The target was a GNAT family N-acetyltransferase from Arsenicicoccus.

Target sequence: MTDVQVTNNPEQHRYEARIDGELAGFAEYQLTDDLAEFTHTEVDPAFEGKGVGSALARYGLDDVREQGTRKVKPTCPFIKGWIERHREYEPLVYGG

Starting antibody Fv, numbered sequentially along each chain: VH: QVQLVQSGAEVKKPGASVKVSCKASGYTFTDNDINWVRQATGQGLEWMGGMNPKNGKTGYAQKFQGRVTMTTNTAISTAYMELSSLRSEDTAVYYCVRVADLLTDDGIVVALDPWGQGTLVTVSS VL: QSVLTQPPSASGTPGQRVTISCSGSSSNIGKRAVSWYQQLPGTAPKLLIYSNYKRLSGVPDRFSGSKSGTSASLAIGGLQSEDEADYYCAAKLSIDSFVYVFGGGTRLTVL

Here is the predicted structure of the unmutated complex.
């Protein structure tokens, strides 16, 4: 199985992607009452080309939308660019 | 653009300490780790340690544990490396270097860019 | 301790292709991406290649990187006199670690 498993780690303020139990990447966030700011996305190059960055973006944005209390502020350039390519998430963006 | 400018050369006696500064500009200082790498004359690059300016967390090479301290003053975007109990074999050029975020198709990876110009520390009696 | 091994020297004539190797282990190169640094005489290192093969913006396309198993390579095609420098491979031990490991360096001479 090459499935990317994403979970939220609130203690570390990040979404974590794992492949076969090994940490493959993470997307860091900072929360206020009204905003989820996505600040940094890092992928371990050993897992490059396995959709790790996209899985982090999709899962994290879906999680914010499902919670329903916050808008997204994508200060991380990867998440920002990913949203521009997946315009269904634009209504979730703060100021968008 | 992104620039790391280090303090000037130092001459020290054995047993003394040295504190090298590294002033960053052209980016938000707390967004990236700072590493320190040294190079003795005619030798290779030796990783000394790294530091996260956002939370102050450090990691040091075992060889330097107990002798090195890495700190920052975020108000002036400056990193410091202090090496104590200097010996003649500590004579080297000391570099600070940013751990840069590099965009790829599937996320961000890191590498060392840019490097400061280096600070020669000479330890002699 | 993990060690990345490079030949201490390499040489070529202008226009030739030169390859510099970087040998490691399953715990470093085998699992981790390699970056390559160029150090011209009397200067600080500069990043050339990251993520095994990606060139930093501004690096000529005659520089290329590759990785197979526990070994990585930097290739320099169309060798030029300004390529005379020391070359270092490096790897970060894990995504959550500060630790970098450098190769011993390869001095490239352009004859």
């Amino acid at each position: 199985m090459t499935d990317v498993q994403v979970t939220n780690n609130p203690e570390q303020h990040r979404y974590e992607a794992r492949i076969d139990g090994e940490l493959a990447g993470f997307a860091e966030y900072q929360l206020t009452d009204d905003l989820a700011e996505f600040t940094h996305t890092e992928v371990d190059p050993a897992f490059e080309g396995k959709g790790v960055g996209s899985a982090l973006a999709r899962y994290g944005l879906d999680d914010v939308r499902e919670q329903g209390t916050r808008k997204v502020k994508p200060t991380c350039p990867f998440i920002k660019g990913w949203i521009e390519r997946h315009r269904e998430y634009e209504p979730l963006v703060y100021g968008g | 653009q992104v620039q790391l400018v280090q303090s000037g050369a130092e001459v020290k006696k054995p047993g003394a300490s040295v504190k090298v500064s590294c002033k960053a500009s052209g980016y938000t200082f707390t967004d990236n780790d700072i590493n320190w790498v040294r190079q003795a004359t005619g030798q290779g690059l030796e990783w000394m340690g790294g530091m996260n300016p956002k939370n102050g967390k450090t990691g040091y090479a075992q060889k330097f544990q107990g002798r090195v301290t890495m700190t920052t003053n975020t108000a002036i975007s400056t990193a410091y490396m202090e090496l104590s109990s200097l010996r003649s074999e500590d004579t080297a050029v000391y570099y600070c270097v940013r751990v840069a975020d590099l965009l790829t198709d599937d996320g961000i990876v890191v590498a060392l860019d840019p490097w400061g110009q280096g600070t020669l520390v000479t330890v002699s009696s | 301790q993990s060690v990345l091994t490079q030949p201490p020297s390499a040489s070529g004539t202008p226009g030739q292709r030169v390859t510099i190797s970087c040998s490691g282990s399953s715990s470093n190169i085998g699992k981790r991406a390699v970056s390559w640094y160029q150090q011209l005489p009397g200067t600080a290192p500069k990043l050339l290649i990251y993520s095994n093969y990606k060139r930093l913006s501004g690096v000529p396309d005659r520089f290329s990187g590759s990785k197979s198993g526990t070994s990585a390579s930097l290739a320099i095609g169309g060798l030029q006199s300004e390529d005379e420098a020391d070359y270092y491979c490096a790897a970060k031990l894990s995504i959550d670690s500060f630790v970098y490991v450098f190769g011993g360096g390869t001095r490239l001479t352009v004859l």

Every structure and binding effect described here was computed, not measured.

## Step 1: Heavy-chain Thr104 and Gly107

Heavy-chain Thr104 to His and Gly107 to Val, both in CDR-H3, were together expected to hurt binding relative to the starting design. Thr104 had only grazed target Glu48 and Phe78, as Gly107 had target Val43 and Phe78. The variant could not be placed reliably on the target, so its new contacts were unknown. Valine may have restricted a turn that needed glycine's flexibility, but neither edit was tested alone.

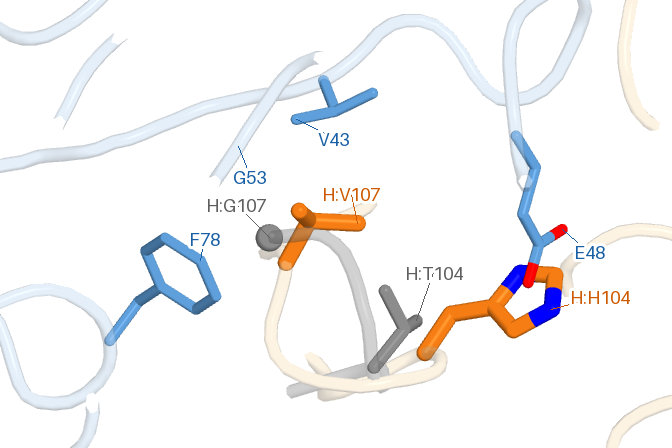
Heavy-chain Thr104 to His and Gly107 to Val, overlaid on the earlier pose near target Val43, Glu48 and Phe78, with old side chains gray, new ones orange and target residues blue. Throughout, dashed lines are the polar contacts of just the one model drawn; the text goes by what most predictions agree on, which may be fewer bonds.

## Step 2: Heavy-chain Asp106

With heavy-chain Asp106 to Ser, computed binding went down. This CDR-H3 aspartate had hydrogen-bonded to the backbone of target Gly51, Val52 and Gly53, where a loop runs into a helix. The start of a helix exposes backbone NH groups and carries a partial positive charge, which suits a carboxylate. The serine variant had no dependable bound model, plausibly because a shorter, neutral side chain filled that role poorly.

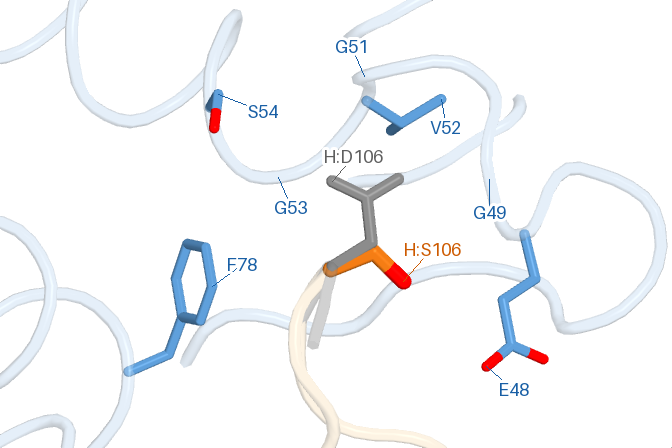
Heavy-chain Asp106 to Ser beside target Gly51, Val52, Gly53 and Ser54.

## Step 3: Light-chain Ala33 and Asp96

Light-chain Ala33 to Val in CDR-L1 came with Asp96 to Asn in CDR-L3, and the pair was expected to hurt. Ala33 had rested against target Pro45, while Asp96 had formed a salt bridge with target Arg14. How the variant sat on the target was uncertain. Asparagine removed the charge needed for the bridge, and valine may have crowded the proline, so either could have been responsible.

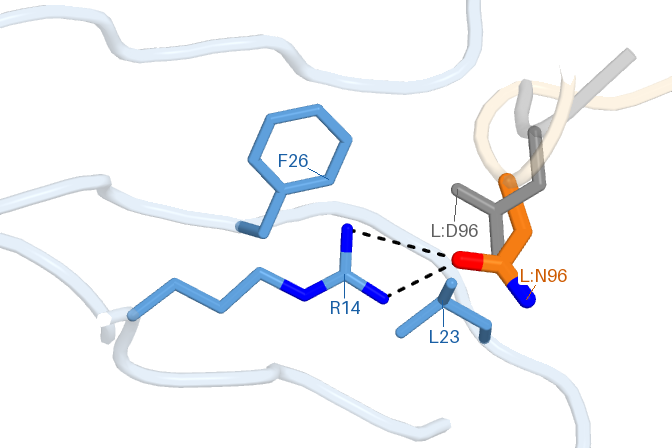
Light-chain Asp96 to Asn with target Arg14, Leu23 and Phe26.

## Step 4: Heavy-chain Asp106 and Gly107

Combining heavy-chain Asp106 to Leu with Gly107 to Ser sent computed binding down. No convincing bound arrangement emerged. A leucine side chain cannot accept the hydrogen bonds that aspartate had made at the start of the target helix, which offered a likely explanation. Serine may also have altered the neighboring turn, though its share could not be separated.

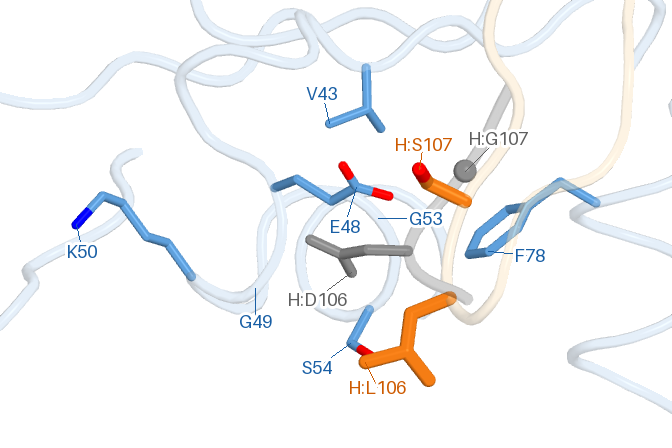
Heavy-chain Asp106 to Leu and Gly107 to Ser near target Val43, Gly53, Ser54 and Phe78.

## Step 5: Light-chain Lys31

Light-chain Lys31 to Arg, in CDR-L1, left computed binding about the same, and the starting design remained the current lead. Lysine had brushed target Glu22, Asp44 and Ala46, whereas arginine lay against Glu22 and formed a salt bridge with it. Elsewhere, heavy-chain Asp101 lost its hydrogen bond to target His40. A new salt bridge in the model was therefore not enough to move the design forward.

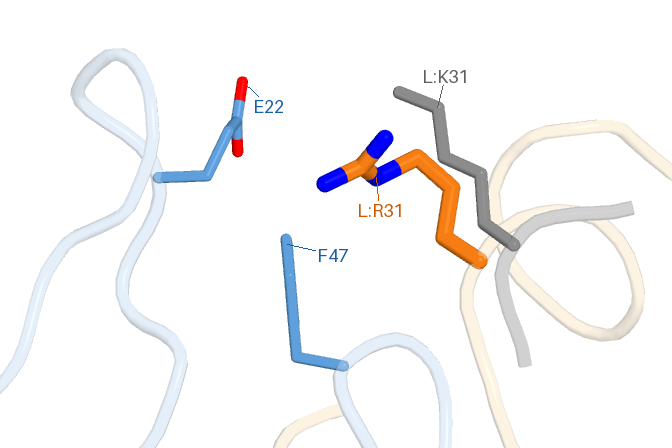
Light-chain Lys31 to Arg beside target Glu22 and Phe47.

## Step 6: Heavy-chain Asp101

Heavy-chain Asp101 to Ser, in CDR-H3, was expected to help, and the variant became the current lead. Aspartate had hydrogen-bonded to His40 on a target strand, while serine made only glancing contact with it. The contacts alone did not explain the gain. One possibility was that removing a negative charge suited this acidic face of the target, or avoided the cost of partly burying a carboxylate.

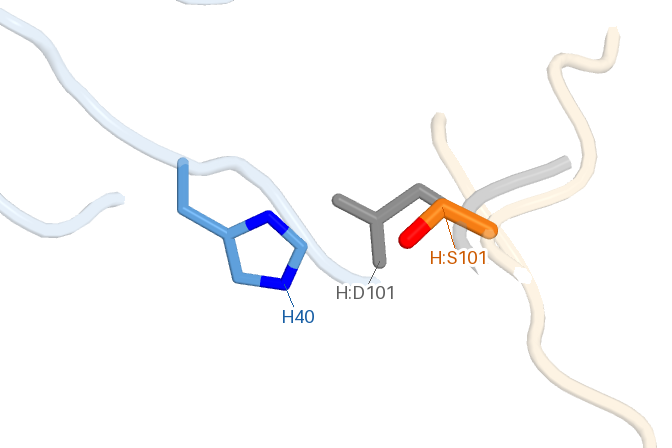
Heavy-chain Asp101 to Ser next to target His40.

## Step 7: Heavy-chain Ile108 and light-chain Asp96

When heavy-chain Ile108 to Val and light-chain Asp96 to Tyr were added to the current lead, computed binding went down sharply. Ile108 had made a backbone hydrogen bond with target Val43 and leaned on Phe78. Asp96 had paired with target Arg14 and touched Leu23. The variant gave no trustworthy pose. Valine could have thinned the hydrophobic contact, while tyrosine replaced a complementary charge with a bulky ring, but their separate effects were unknown.

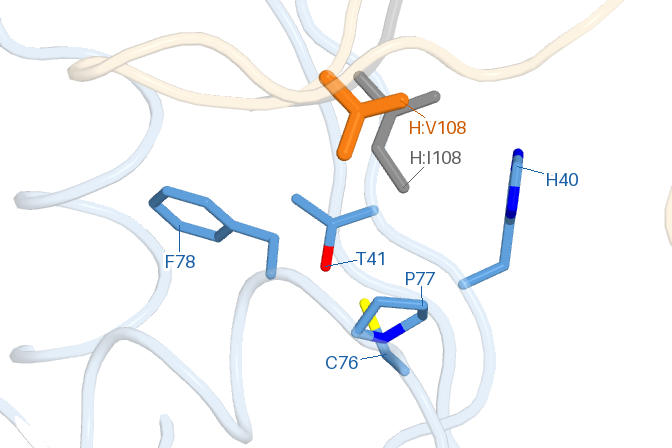
Heavy-chain Ile108 to Val among target His40, Thr41, Cys76, Pro77 and Phe78.

## Step 8: Light-chain Val99

Light-chain Val99 to Ile made no appreciable difference to computed binding and was not kept. Neither side chain at this CDR-L3 position held a steady contact with the target, so the extra carbon probably had nothing to engage.

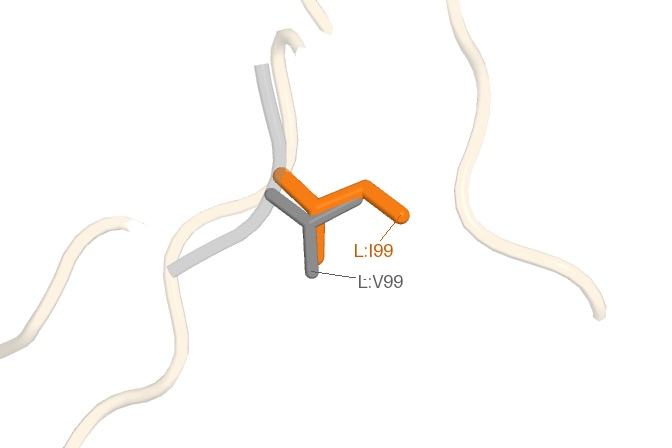
Light-chain Val99 to Ile, with no target residue near enough to be drawn.

## Step 9: Heavy-chain Asp106

The single edit heavy-chain Asp106 to Asn was expected to hurt. Aspartate had still been hydrogen-bonded to the backbone of target Gly51 through Gly53, and the asparagine variant could not be positioned with confidence. Asparagine has nearly the same size and shape and can also form hydrogen bonds, so this comparison suggested that the negative charge itself mattered.

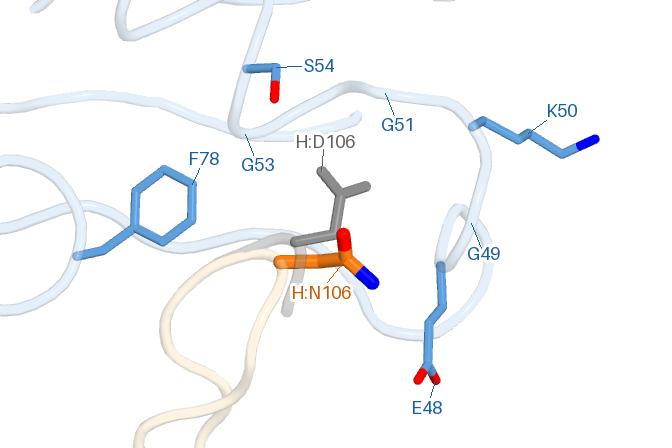
Heavy-chain Asp106 to Asn near target Gly51, Gly53 and Ser54.

## Step 10: Heavy-chain Thr104 and light-chain Lys31

Heavy-chain Thr104 to Ile was paired with light-chain Lys31 to Arg, and computed binding went up by a large margin. Both edits joined heavy-chain Ser101 in the current lead. Threonine had skimmed target Phe78, whereas isoleucine settled against Glu48. Light-chain Lys31 already formed a salt bridge to target Glu22 in this background, and arginine preserved it.

Heavy-chain Asp106 also shifted its contacts. It gave up its hydrogen bond to target Gly51, fitted against Gly53 and gained hydrogen bonds to the backbone and side chain of Ser54. Isoleucine may have helped seat CDR-H3 on the helix. Arginine alone had been neutral in step 5, but that design still had heavy-chain Asp101, so the gain could be assigned only to the pair.

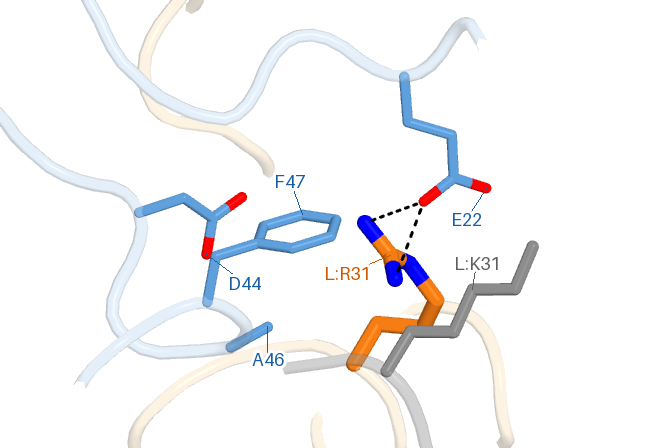
Light-chain Lys31 to Arg with target Glu22, Asp44, Ala46 and Phe47.

## Step 11: Light-chain Val99

Repeated on the current lead, light-chain Val99 to Ile again left computed binding essentially unchanged and was dropped. The position still had no lasting target contact with either side chain. Light-chain Asp96 lost its contact with target Leu23, apparently at little cost.

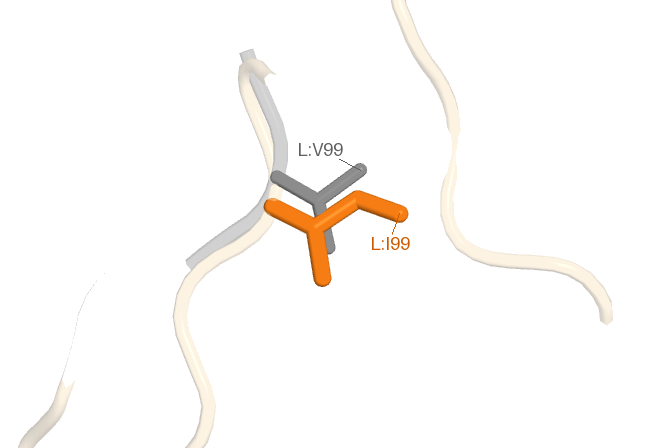
Light-chain Val99 to Ile, shown without target residues because none lay close enough.

## Step 12: Heavy-chain Asp106 and light-chain Arg31

Together, heavy-chain Asp106 to Pro and light-chain Arg31 to Trp were expected to hurt greatly. Asp106 had hydrogen-bonded to target Val52, Gly53 and Ser54, and Arg31 had paired with target Glu22. No reliable complex was obtained for the variant. Proline lacks both a carboxylate and a backbone NH, and tryptophan has no positive charge, so both sites may have suffered.

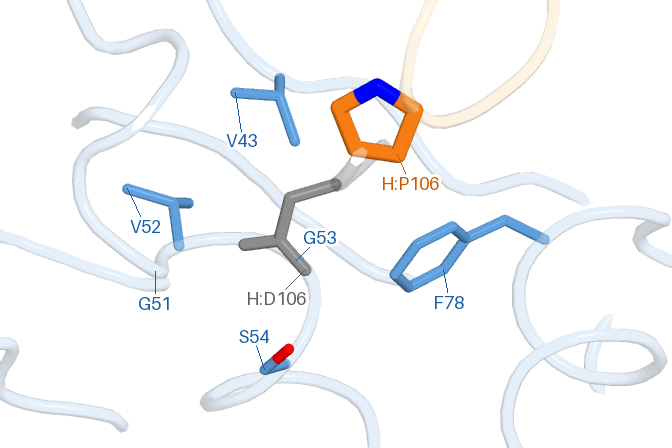
Heavy-chain Asp106 to Pro beside target Gly51, Val52, Gly53 and Ser54.

## Step 13: Heavy-chain Ile104 and light-chain Arg31

After heavy-chain Ile104 to Phe and light-chain Arg31 to Trp, computed binding went down steeply. Phenylalanine kept the contact with target Glu48 and also reached Pro45, and light-chain Tyr53 gained a hydrogen bond to Glu48. Tryptophan, however, lost the salt bridge to target Glu22 and found no stable partner. That loss may have outweighed the added contacts, although a poor fit of the larger phenylalanine could not be excluded.

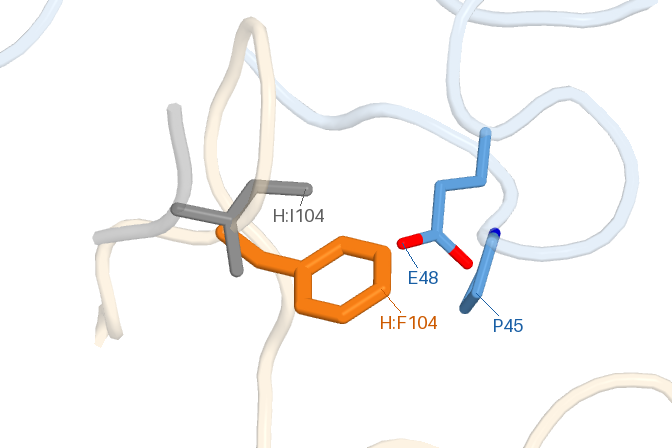
Heavy-chain Ile104 to Phe with target Pro45 and Glu48.

## Step 14: Heavy-chain Val99 and light-chain Ala33

Heavy-chain Val99 to Ile, at the base of CDR-H3, and light-chain Ala33 to Gly were jointly expected to help, and both were carried forward. Heavy-chain position 99 had no persistent target contact before or after. Alanine had sat against target Pro45, which glycine scarcely reached. These contacts did not account for the improvement. Glycine might have made room for the proline, or isoleucine might have supported CDR-H3 from within.

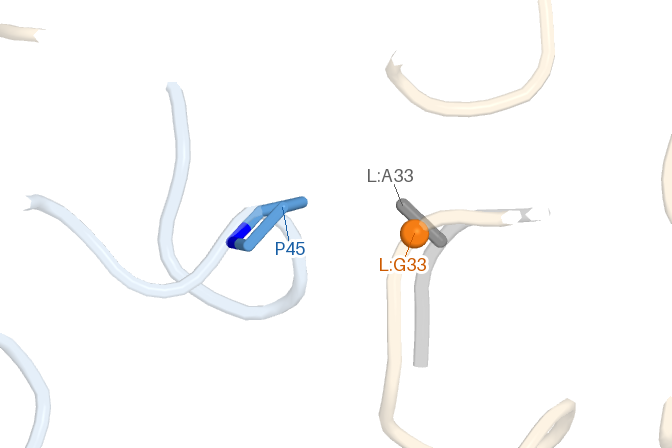
Light-chain Ala33 to Gly next to target Pro45.

## Step 15: Heavy-chain Asp106

Heavy-chain Asp106 to Ala drove computed binding far down, leaving the current lead unchanged. Aspartate had nestled against target Gly51, Gly53 and Ser54 while hydrogen-bonding along Val52 through Ser54. The variant's placement was unresolved, but a methyl group can supply neither the charge nor the side-chain hydrogen bonds, which probably explained the drop.

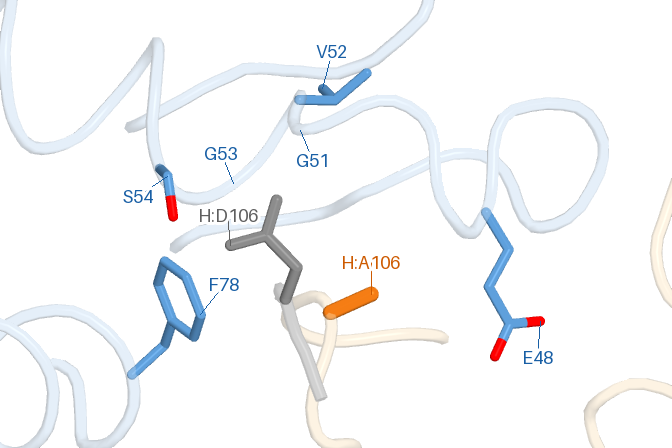
Heavy-chain Asp106 to Ala near target Gly51, Val52, Gly53 and Ser54.

## The resulting design

The design from step 14 was the best overall. It carried heavy-chain Val99 to Ile, Asp101 to Ser and Thr104 to Ile, with light-chain Lys31 to Arg and Ala33 to Gly. Its computed binding was far above that of the start, and its interface was modelled with moderate confidence.

Final sequence: VH: QVQLVQSGAEVKKPGASVKVSCKASGYTFTDNDINWVRQATGQGLEWMGGMNPKNGKTGYAQKFQGRVTMTTNTAISTAYMELSSLRSEDTAVYYCVRIASLLIDDGIVVALDPWGQGTLVTVSS VL: QSVLTQPPSASGTPGQRVTISCSGSSSNIGRRGVSWYQQLPGTAPKLLIYSNYKRLSGVPDRFSGSKSGTSASLAIGGLQSEDEADYYCAAKLSIDSFVYVFGGGTRLTVL

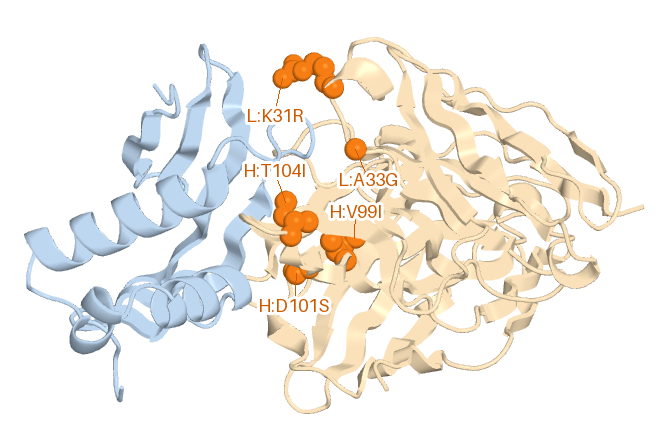
The whole final complex, with the target pale blue, the binder pale orange and side chains that differ from the start as orange spheres.

## What the predictions favored

The clearest preference was for aspartate at heavy-chain position 106, facing the start of the target helix at Val52 through Ser54. Serine, asparagine and alanine each lowered computed binding alone, as did pairs containing leucine or proline. Hydrophobic CDR-H3 residues surrounded this anchor: heavy-chain Leu103 and Ile108 on target Phe78, Ile104 on target Glu48, Val109 on target Pro45 and Val110 on target Glu42. Ile108 also paired its backbone with that of target Val43.

The modelled interface matched the target's acidic residues with basic ones. Light-chain Arg31, Arg32, Lys54 and Lys92 met target Glu22, Asp44, Glu48 and Glu42, respectively, and heavy-chain Lys54 met target Glu37. Light-chain Asp96 complemented target Arg14, beside the contact of light-chain Ile95 with target Leu23 and Phe26. Most of these positions were never edited, so their importance was inferred from structure alone.

The predictions also favored serine over aspartate at heavy-chain position 101, and light-chain Gly33 in combination with heavy-chain Ile99. They argued most directly against replacing heavy-chain Asp106. On the weaker evidence of paired edits, they also disfavored removing the charge of light-chain Arg31 or Asp96, enlarging heavy-chain Gly107 or light-chain residue 33, shortening heavy-chain Ile108, and placing an aromatic ring at heavy-chain position 104.